Student: The target is protein OPG091, from Poxviridae.

Target sequence: MDPATFIKNYAPKGAVIFINYEFSLTEYFNPSEDKHAAIYIGSDCTSNHVKMFLSCSKFDEKMAIEASYKNGVRLVNIDDLIKGAISVKVLTLNDVISQYKMGLAADNAMSFLGMPYGFGNDNIYCFKLVADSYKFLGVTLPTYNILGKQIFLSQSFVNNKQWKIVYSFSKPTN

Starting minibinder: DRLAHIRRLLRRGKPGRSIVFALSNTVFLKVVRDESGGPTEYILEYETFRRDGTKLTLLAVEEEIFTSVDDLIARVEEWVNQ

Predicted complex (target, then binder):
């Protein structure tokens, strides 16, 4: 099953998507095993939130939120997100109460829209976007010391038993 | 970190964007800037659940409305420090 079909049909709202692209910008220092992250929103951006219905009721397409160097924090459709991907992983939390938190984490990710990309206090990078969306809900993730800074990596999720990989895709080596 | 993001959202974010915080596995706070009725309102919602094994049942949704970001932040701090 191809990644777009799996994500659109089976990924729950709030699922974490890890991506490697063939043409990644390797000149950026990036010790992460997966080079990019996004959080799945699905086709609507609301929970049971009556006052919020008016401005964000639905999308025409299945969407995720990412933080990218070019675009900052933005909504992106799933087909564009995975275009040119050589590997894709989809992660979820392990238990039922955590599934409710996943929906809320997707809502929290919406609150970061429009932030610029970066590793400072006034910007946000892809793994931190996902980590902070969950951290506010009491789902904590370890960081790694990279050049004196505490940084979230894909290993923060994959090496953490609260998370499971529910889908994995890799293109055959060329 | 959390309080700074709430301030950013309420002062500079799009109206209708929300952020949710867990106080426990069964109690959640939501914060949003609302302009749908014209004047700007800062809304703090409380969602309380009962846990029945693997199931969550919503017990209550309560709201407090503020006209000052600082008053809302002070209220959030009260909840966090309980």
């Amino acid at each position: 099953m191809d990644p777009a079909t799996f994500i659109k049909n089976y990924a729950p709202k709030g699922a974490v998507i890890f991506i490697n692209y063939e043409f990644s910008l390797t000149e950026y220092f990036n010790p992460s095993e997966d080079k990019h992250a996004a959080i799945y929103i699905g086709s609507d951006c609301t929970s049971n939130h009556v006052k919020m219905f008016l401005s964000c009721s639905k999308f025409d397409e299945k969407m995720a939120i990412e933080a990218s160097y070019k675009n900052g924090v933005r909504l992106v459709n799933i087909d564009d997100l995975i275009k040119g991907a050589i590997s894709v992983k989809v992660l979820t939390l392990n238990d039922v109460i955590s599934q409710y938190k996943m929906g809320l984490a997707a809502d929290n990710a919406m609150s970061f829209l429009g932030m610029p990309y970066g590793f400072g206090n006034d910007n946000i990078y892809c793994f931190k976007l996902v980590a902070d969306s969950y951290k506010f809900l009491g789902v904590t993730l370890p960081t790694y010391n990279i050049l004196g800074k505490q940084i979230f990596l894909s290993q923060s999720f994959v090496n953490n038993k609260q998370w499971k990989i529910v889908y994995s895709f890799s293109k055959p080596t060329n | 970190d959390r309080l700074a993001h709430i301030r950013r959202l309420l002062r500079r974010g799009k109206p209708g964007r929300s952020i949710v915080f867990a106080l426990s596995n069964t109690v959640f706070l939501k914060v949003v800037r609302d302009e749908s009725g014209g004047p700007t309102e800062y809304i703090l919602e409380y969602e309380t659940f009962r846990r029945d094994g693997t199931k969550l049942t919503l017990l209550a949704v309560e709201e407090e409305i503020f006209t000052s970001v600082d008053d809302l932040i002070a209220r959030v701090e009260e909840w966090v420090n309980q």

Tutor: Every structure here, and every verdict on whether binding rises, falls or holds, is computed rather than measured.

Student: Would the binder mutation E45→S disrupt binding to the target?

Tutor: Yes, binding is predicted to weaken. E45, on strand 3, has no steady target contact, yet with serine the binder cannot be placed reliably. The contacts don't explain why. The starting design remains the incumbent, our best so far.

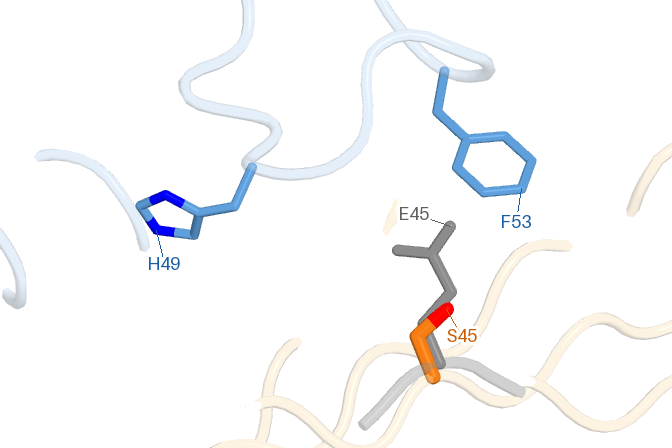
E45→S near target H49 and F53, with the old side chain gray, the new one orange and target residues blue. The close-ups each come from a single predicted structure, whose polar contacts are dashed; the text counts only contacts that most of the models share.

Student: Does V20→H weaken or strengthen the binder's grip?

Tutor: It strengthens the predicted grip. On strand 1, valine rests against target L104 and L137. Histidine gives up L137 but keeps L104 and a backbone hydrogen bond to target N108, while packing against N108 and D107 and hydrogen-bonding to D107. A polar side chain seems to suit this partly polar patch. This design becomes the incumbent.

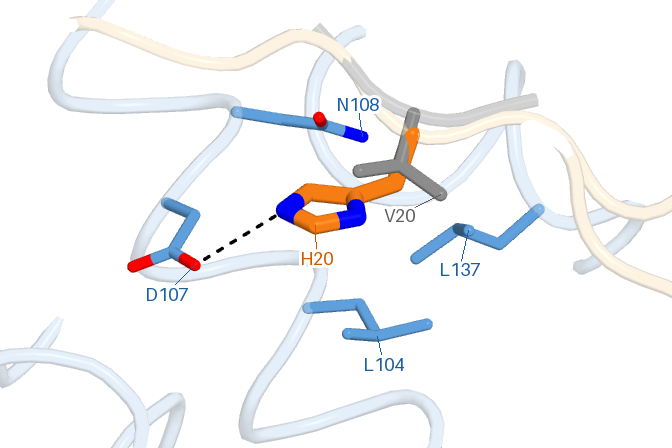
V20→H with target L104, D107, N108 and L137.

Student: What is your best estimate for H20→D?

Tutor: Much weaker binding, by this estimate. Histidine's contacts give way to no dependable pose at all. Aspartate would bring a negative charge beside target D107, so repulsion is a likely cause. H20 stays.

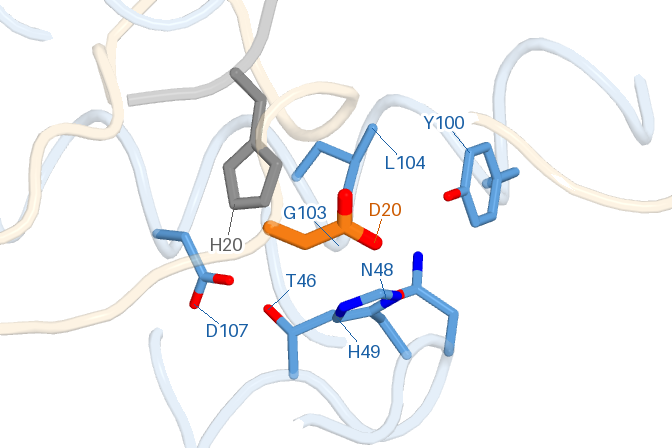
H20→D laid onto the earlier design's pose, with target residues including L104 and D107.

Student: Would F28→L disrupt binding?

Tutor: Yes, modelled binding falls. The strand 2 phenylalanine lies against target Y100, K101 and L104, whereas leucine only grazes Y100, L104 and L137. Binder E47 also loses its hydrogen bond to Y100. Leucine probably cannot cover this surface as the ring does, and F28 is kept.

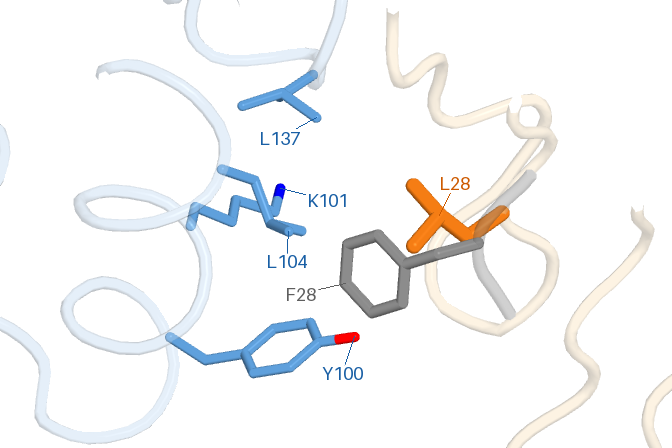
F28→L with target Y100, K101, L104 and L137.

Student: Does F21→I loosen or tighten the grip?

Tutor: It tightens it, in the prediction. On strand 1, phenylalanine packs against target F136, while isoleucine just brushes F136 and L137. The smaller residue may let helix 1 settle, since binder I6 now meets F136 and binder L9 meets target F112. Binder H5 switches its hydrogen bond from target S111 to D132, and binder E47 loses its bond to target Y100. I21 carries forward.

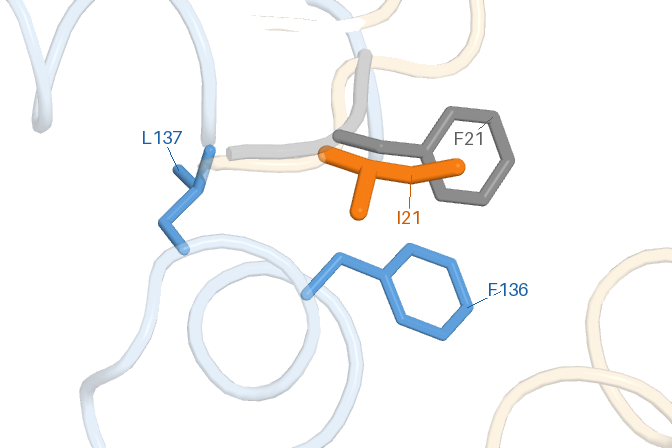
F21→I with target F136 and L137.

Student: Would you estimate that H20→N + R51→L strengthens, weakens or preserves binding?

Tutor: Strengthens, by the computed estimate. Asparagine keeps target L104 and the backbone bond to N108, and trades the hydrogen bond to D107 for bonds to target H49 and N108. On strand 3, leucine meets target I97 as arginine did, a sensible nonpolar pairing. Neither mutation can take the credit alone, and both join the incumbent.

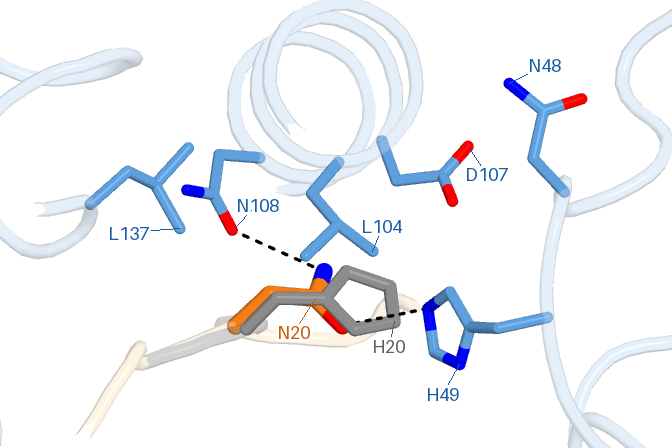
H20→N with target residues including H49, L104, D107 and N108.

Student: Would D34→N disrupt binding?

Tutor: Yes, it is expected to bind less well. Neither residue holds a lasting target contact from this strand 2 position. The pose shifts, with binder K30 losing its hydrogen bond to target H49 while other bonds form, so the cause is unclear. D34 stays.

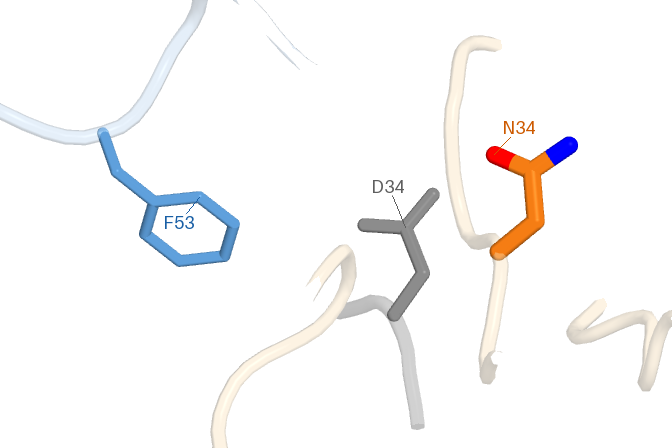
D34→N with target F53.

Student: Does L9→G weaken or strengthen the grip?

Tutor: It strengthens the modelled grip. The helix 1 leucine sits against target F112 and F136, while glycine scarcely reaches S111. The binder repositions, bringing its H5, R8 and R12 against target N108, F112 and S111 respectively, although some other contacts go. Removing bulk perhaps lets the helix seat better. This design is the new incumbent.

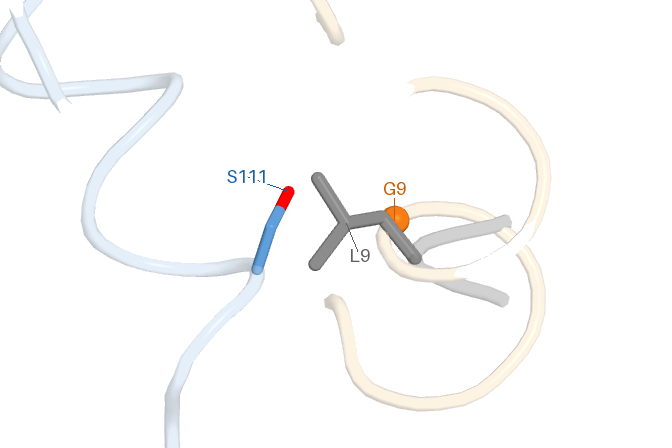
L9→G with target S111, the old binder laid onto the new pose.

Student: What is your estimate for H5→V?

Tutor: Weaker predicted binding. From helix 1, histidine touches target N108 and F136. Valine keeps only F136, and binder R12 comes off target S111. A short nonpolar side chain seems unable to serve both a polar and an aromatic neighbour. H5 stays.

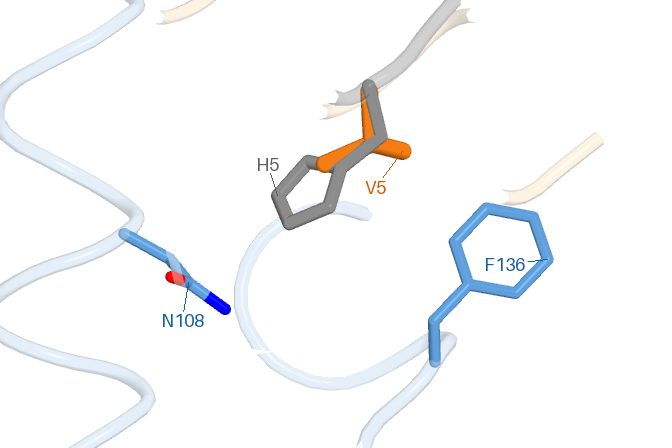
H5→V with target N108 and F136.

Student: Would S18→K disrupt binding?

Tutor: Yes, severely, in the prediction. This loop serine hydrogen-bonds to target D107. Lysine might seem a natural partner for that acid, but it finds no stable contact, the pose moves, and helix 1 loses packing against target N108, S111 and F112. It is probably too long for the site. S18 is retained.

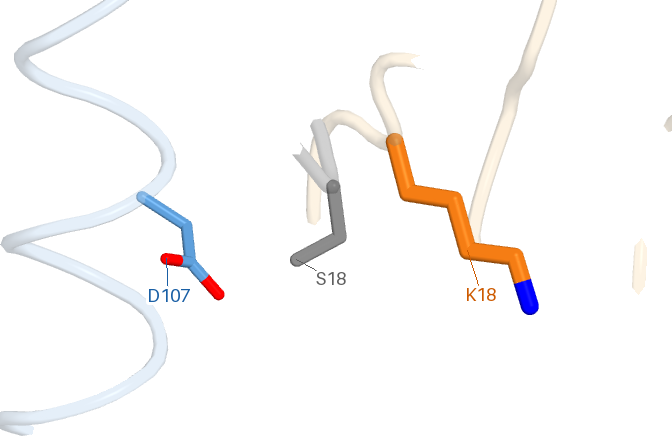
S18→K with target D107.

Student: Does R8→K + L56→D loosen or tighten the grip?

Tutor: It greatly loosens the predicted grip. On helix 1, R8 lies against target S111 and F112, while lysine holds nothing steadily. On strand 4, L56 covers target V96, I97 and Y100, while aspartate keeps only I97. A charge on that hydrophobic patch is plausibly costly, but this design cannot separate the mutations. Neither is kept.

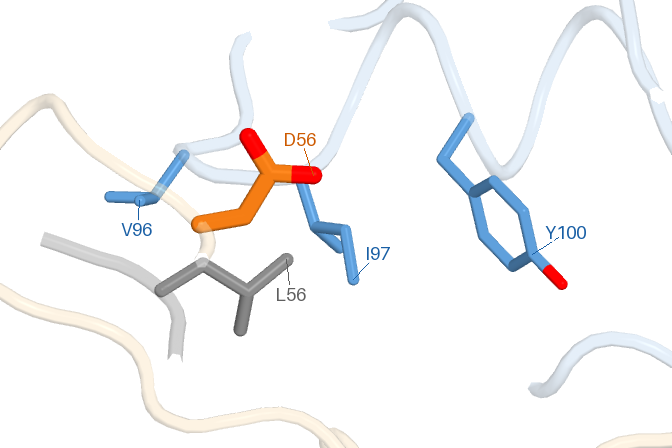
L56→D with target V96, I97 and Y100.

Student: Does T54→I strengthen, weaken or preserve binding, by your estimate?

Tutor: It weakens computed binding sharply. Threonine and isoleucine both merely skim target V96 from a loop, so the contacts don't account for the loss. T54 stays.

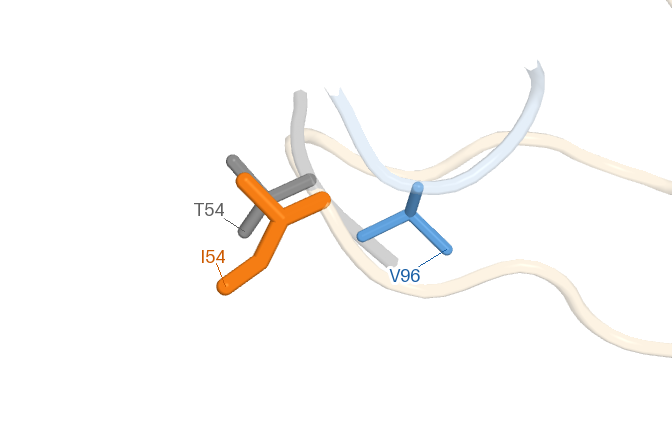
T54→I with target V96.

Student: Would D1→E disrupt binding?

Tutor: Yes, predicted binding drops. At the binder's N-terminus, aspartate grazes target F136 and the longer glutamate rests against it. An acid may be a poor partner for that ring, though the evidence is thin. D1 stays.

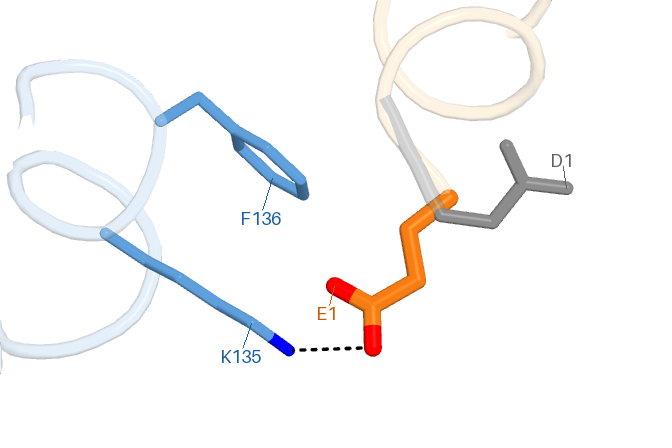
D1→E with target K135 and F136.

Student: Does N20→I weaken or strengthen the grip?

Tutor: It weakens the modelled grip. In the incumbent, asparagine's side chain hydrogen-bonds to target N108 and the backbone of L104. Isoleucine keeps the backbone bond to N108 and packs against target L104, D107, N108 and L137, but its side chain cannot hydrogen-bond. The pose shifts, and binder R12 loses target S111 and L113. As with valine, packing alone seems a poor substitute for polar bonds. N20 remains.

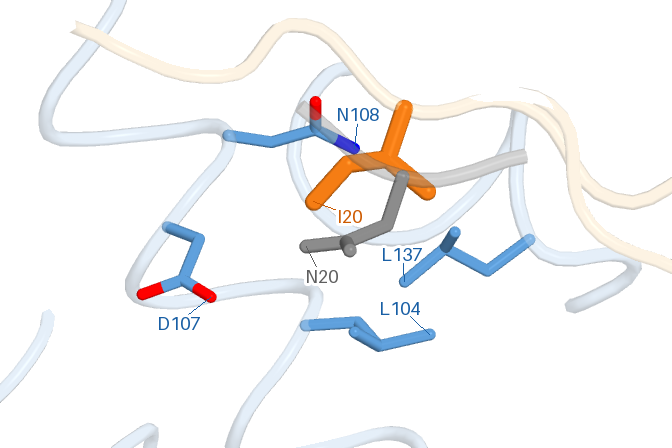
N20→I with target L104, D107, N108 and L137.

Student: What is your best estimate for F28→P?

Tutor: Far weaker predicted binding. The ring spans target I97, Y100, K101 and L104, and with proline no convincing complex emerges. Proline removes that broad contact and, lacking a backbone NH, probably disturbs strand 2 as well. F28 stays.

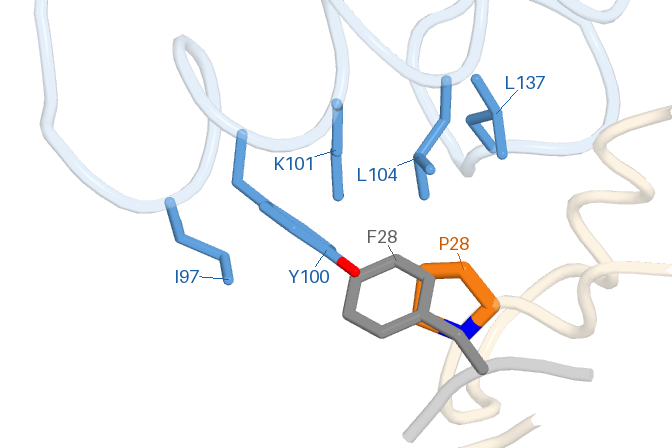
F28→P laid onto the earlier design's pose, with target I97, Y100, K101, L104 and L137.

Student: Would R12→Y + S36→L disrupt binding?

Tutor: No, predicted binding looks undisturbed. R12, on helix 1, contacts target S111 and M115 and hydrogen-bonds to the L113 backbone, while tyrosine only brushes M110 and S111. Loop residue 36 loses its light touch on target N48. A new salt bridge from binder D34 to target K51 may offset these losses. The incumbent stands.

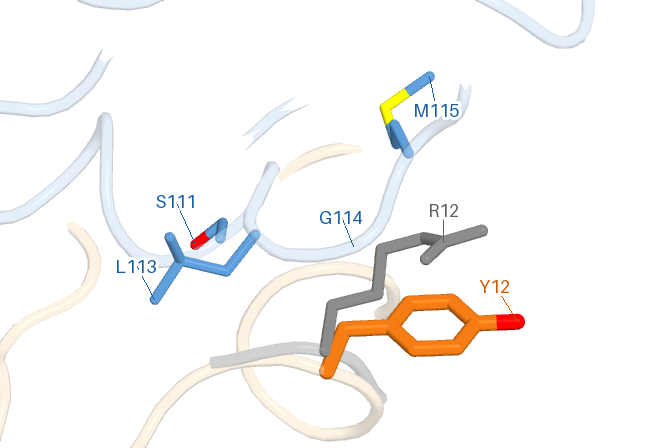
R12→Y with target S111, L113, G114 and M115.

Student: Does R12→P + L56→M loosen or tighten the grip?

Tutor: It loosens it, as modelled. Proline loses arginine's contacts and may strain helix 1. Methionine keeps target I97 and Y100 but not V96. The pose shifts, and binder R17 loses its salt bridge to target D44. Either mutation could be responsible, and neither carries forward.

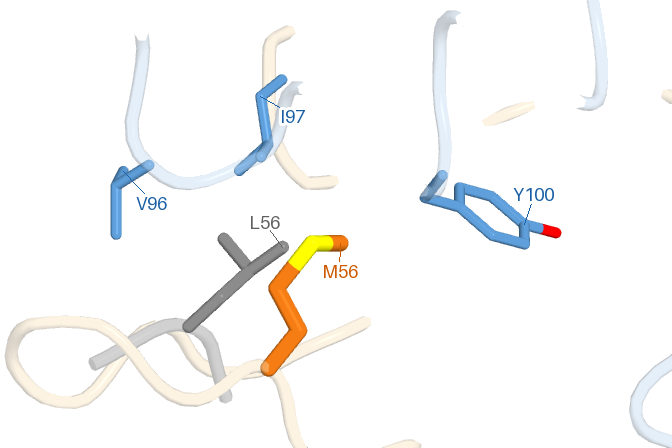
L56→M with target V96, I97 and Y100.

Student: How do you estimate R8→K fares alone?

Tutor: Computed binding weakens. Lysine touches target M115 instead of S111 and F112, perhaps because it lacks arginine's flat guanidinium group. Binder L56 also loses target Y100. The loss is smaller than with R8→K + L56→D, suggesting that the aspartate adds harm of its own. R8 stays.

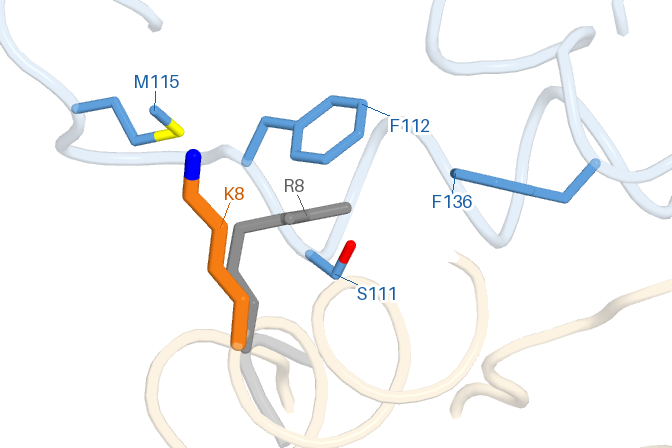
R8→K with target S111, F112, M115 and F136.

Student: Which design is best overall?

Tutor: The incumbent, L9→G + V20→N + F21→I + R51→L, which is predicted to bind far better than the start, with a confidently modelled interface.

Its sequence: DRLAHIRRGLRRGKPGRSINIALSNTVFLKVVRDESGGPTEYILEYETFRLDGTKLTLLAVEEEIFTSVDDLIARVEEWVNQ

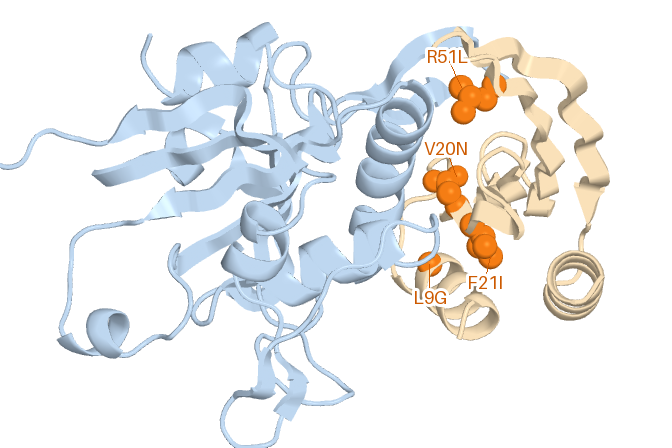
The final complex, with the target pale blue, the binder pale orange and side chains that differ from the start as orange spheres.

Student: What does this target want from a binder?

Tutor: The predictions favor hydrophobic cover for target V96, I97, Y100 and L104, supplied by binder F28, F49, L51 and L56, with an aromatic ring preferred at 28. Around target D107 and N108, they favor hydrogen-bonding side chains, with a small serine at binder position 18 and asparagine or histidine at 20. Helix 1 does best with histidine at 5 and arginine at 8, apparently helped by less bulk at 9 and at strand position 21. The modelled interface also includes a backbone hydrogen bond from binder A22 to target F136, and salt bridges from binder K14 and R17 to target D44.

In the binder, the predictions argue against an acidic or purely hydrophobic residue at 20, lysine at 8 or 18, leucine or proline at 28, and probably an acid at 56. They also favor keeping D1, D34, E45 and T54, although these make little or no contact with the target.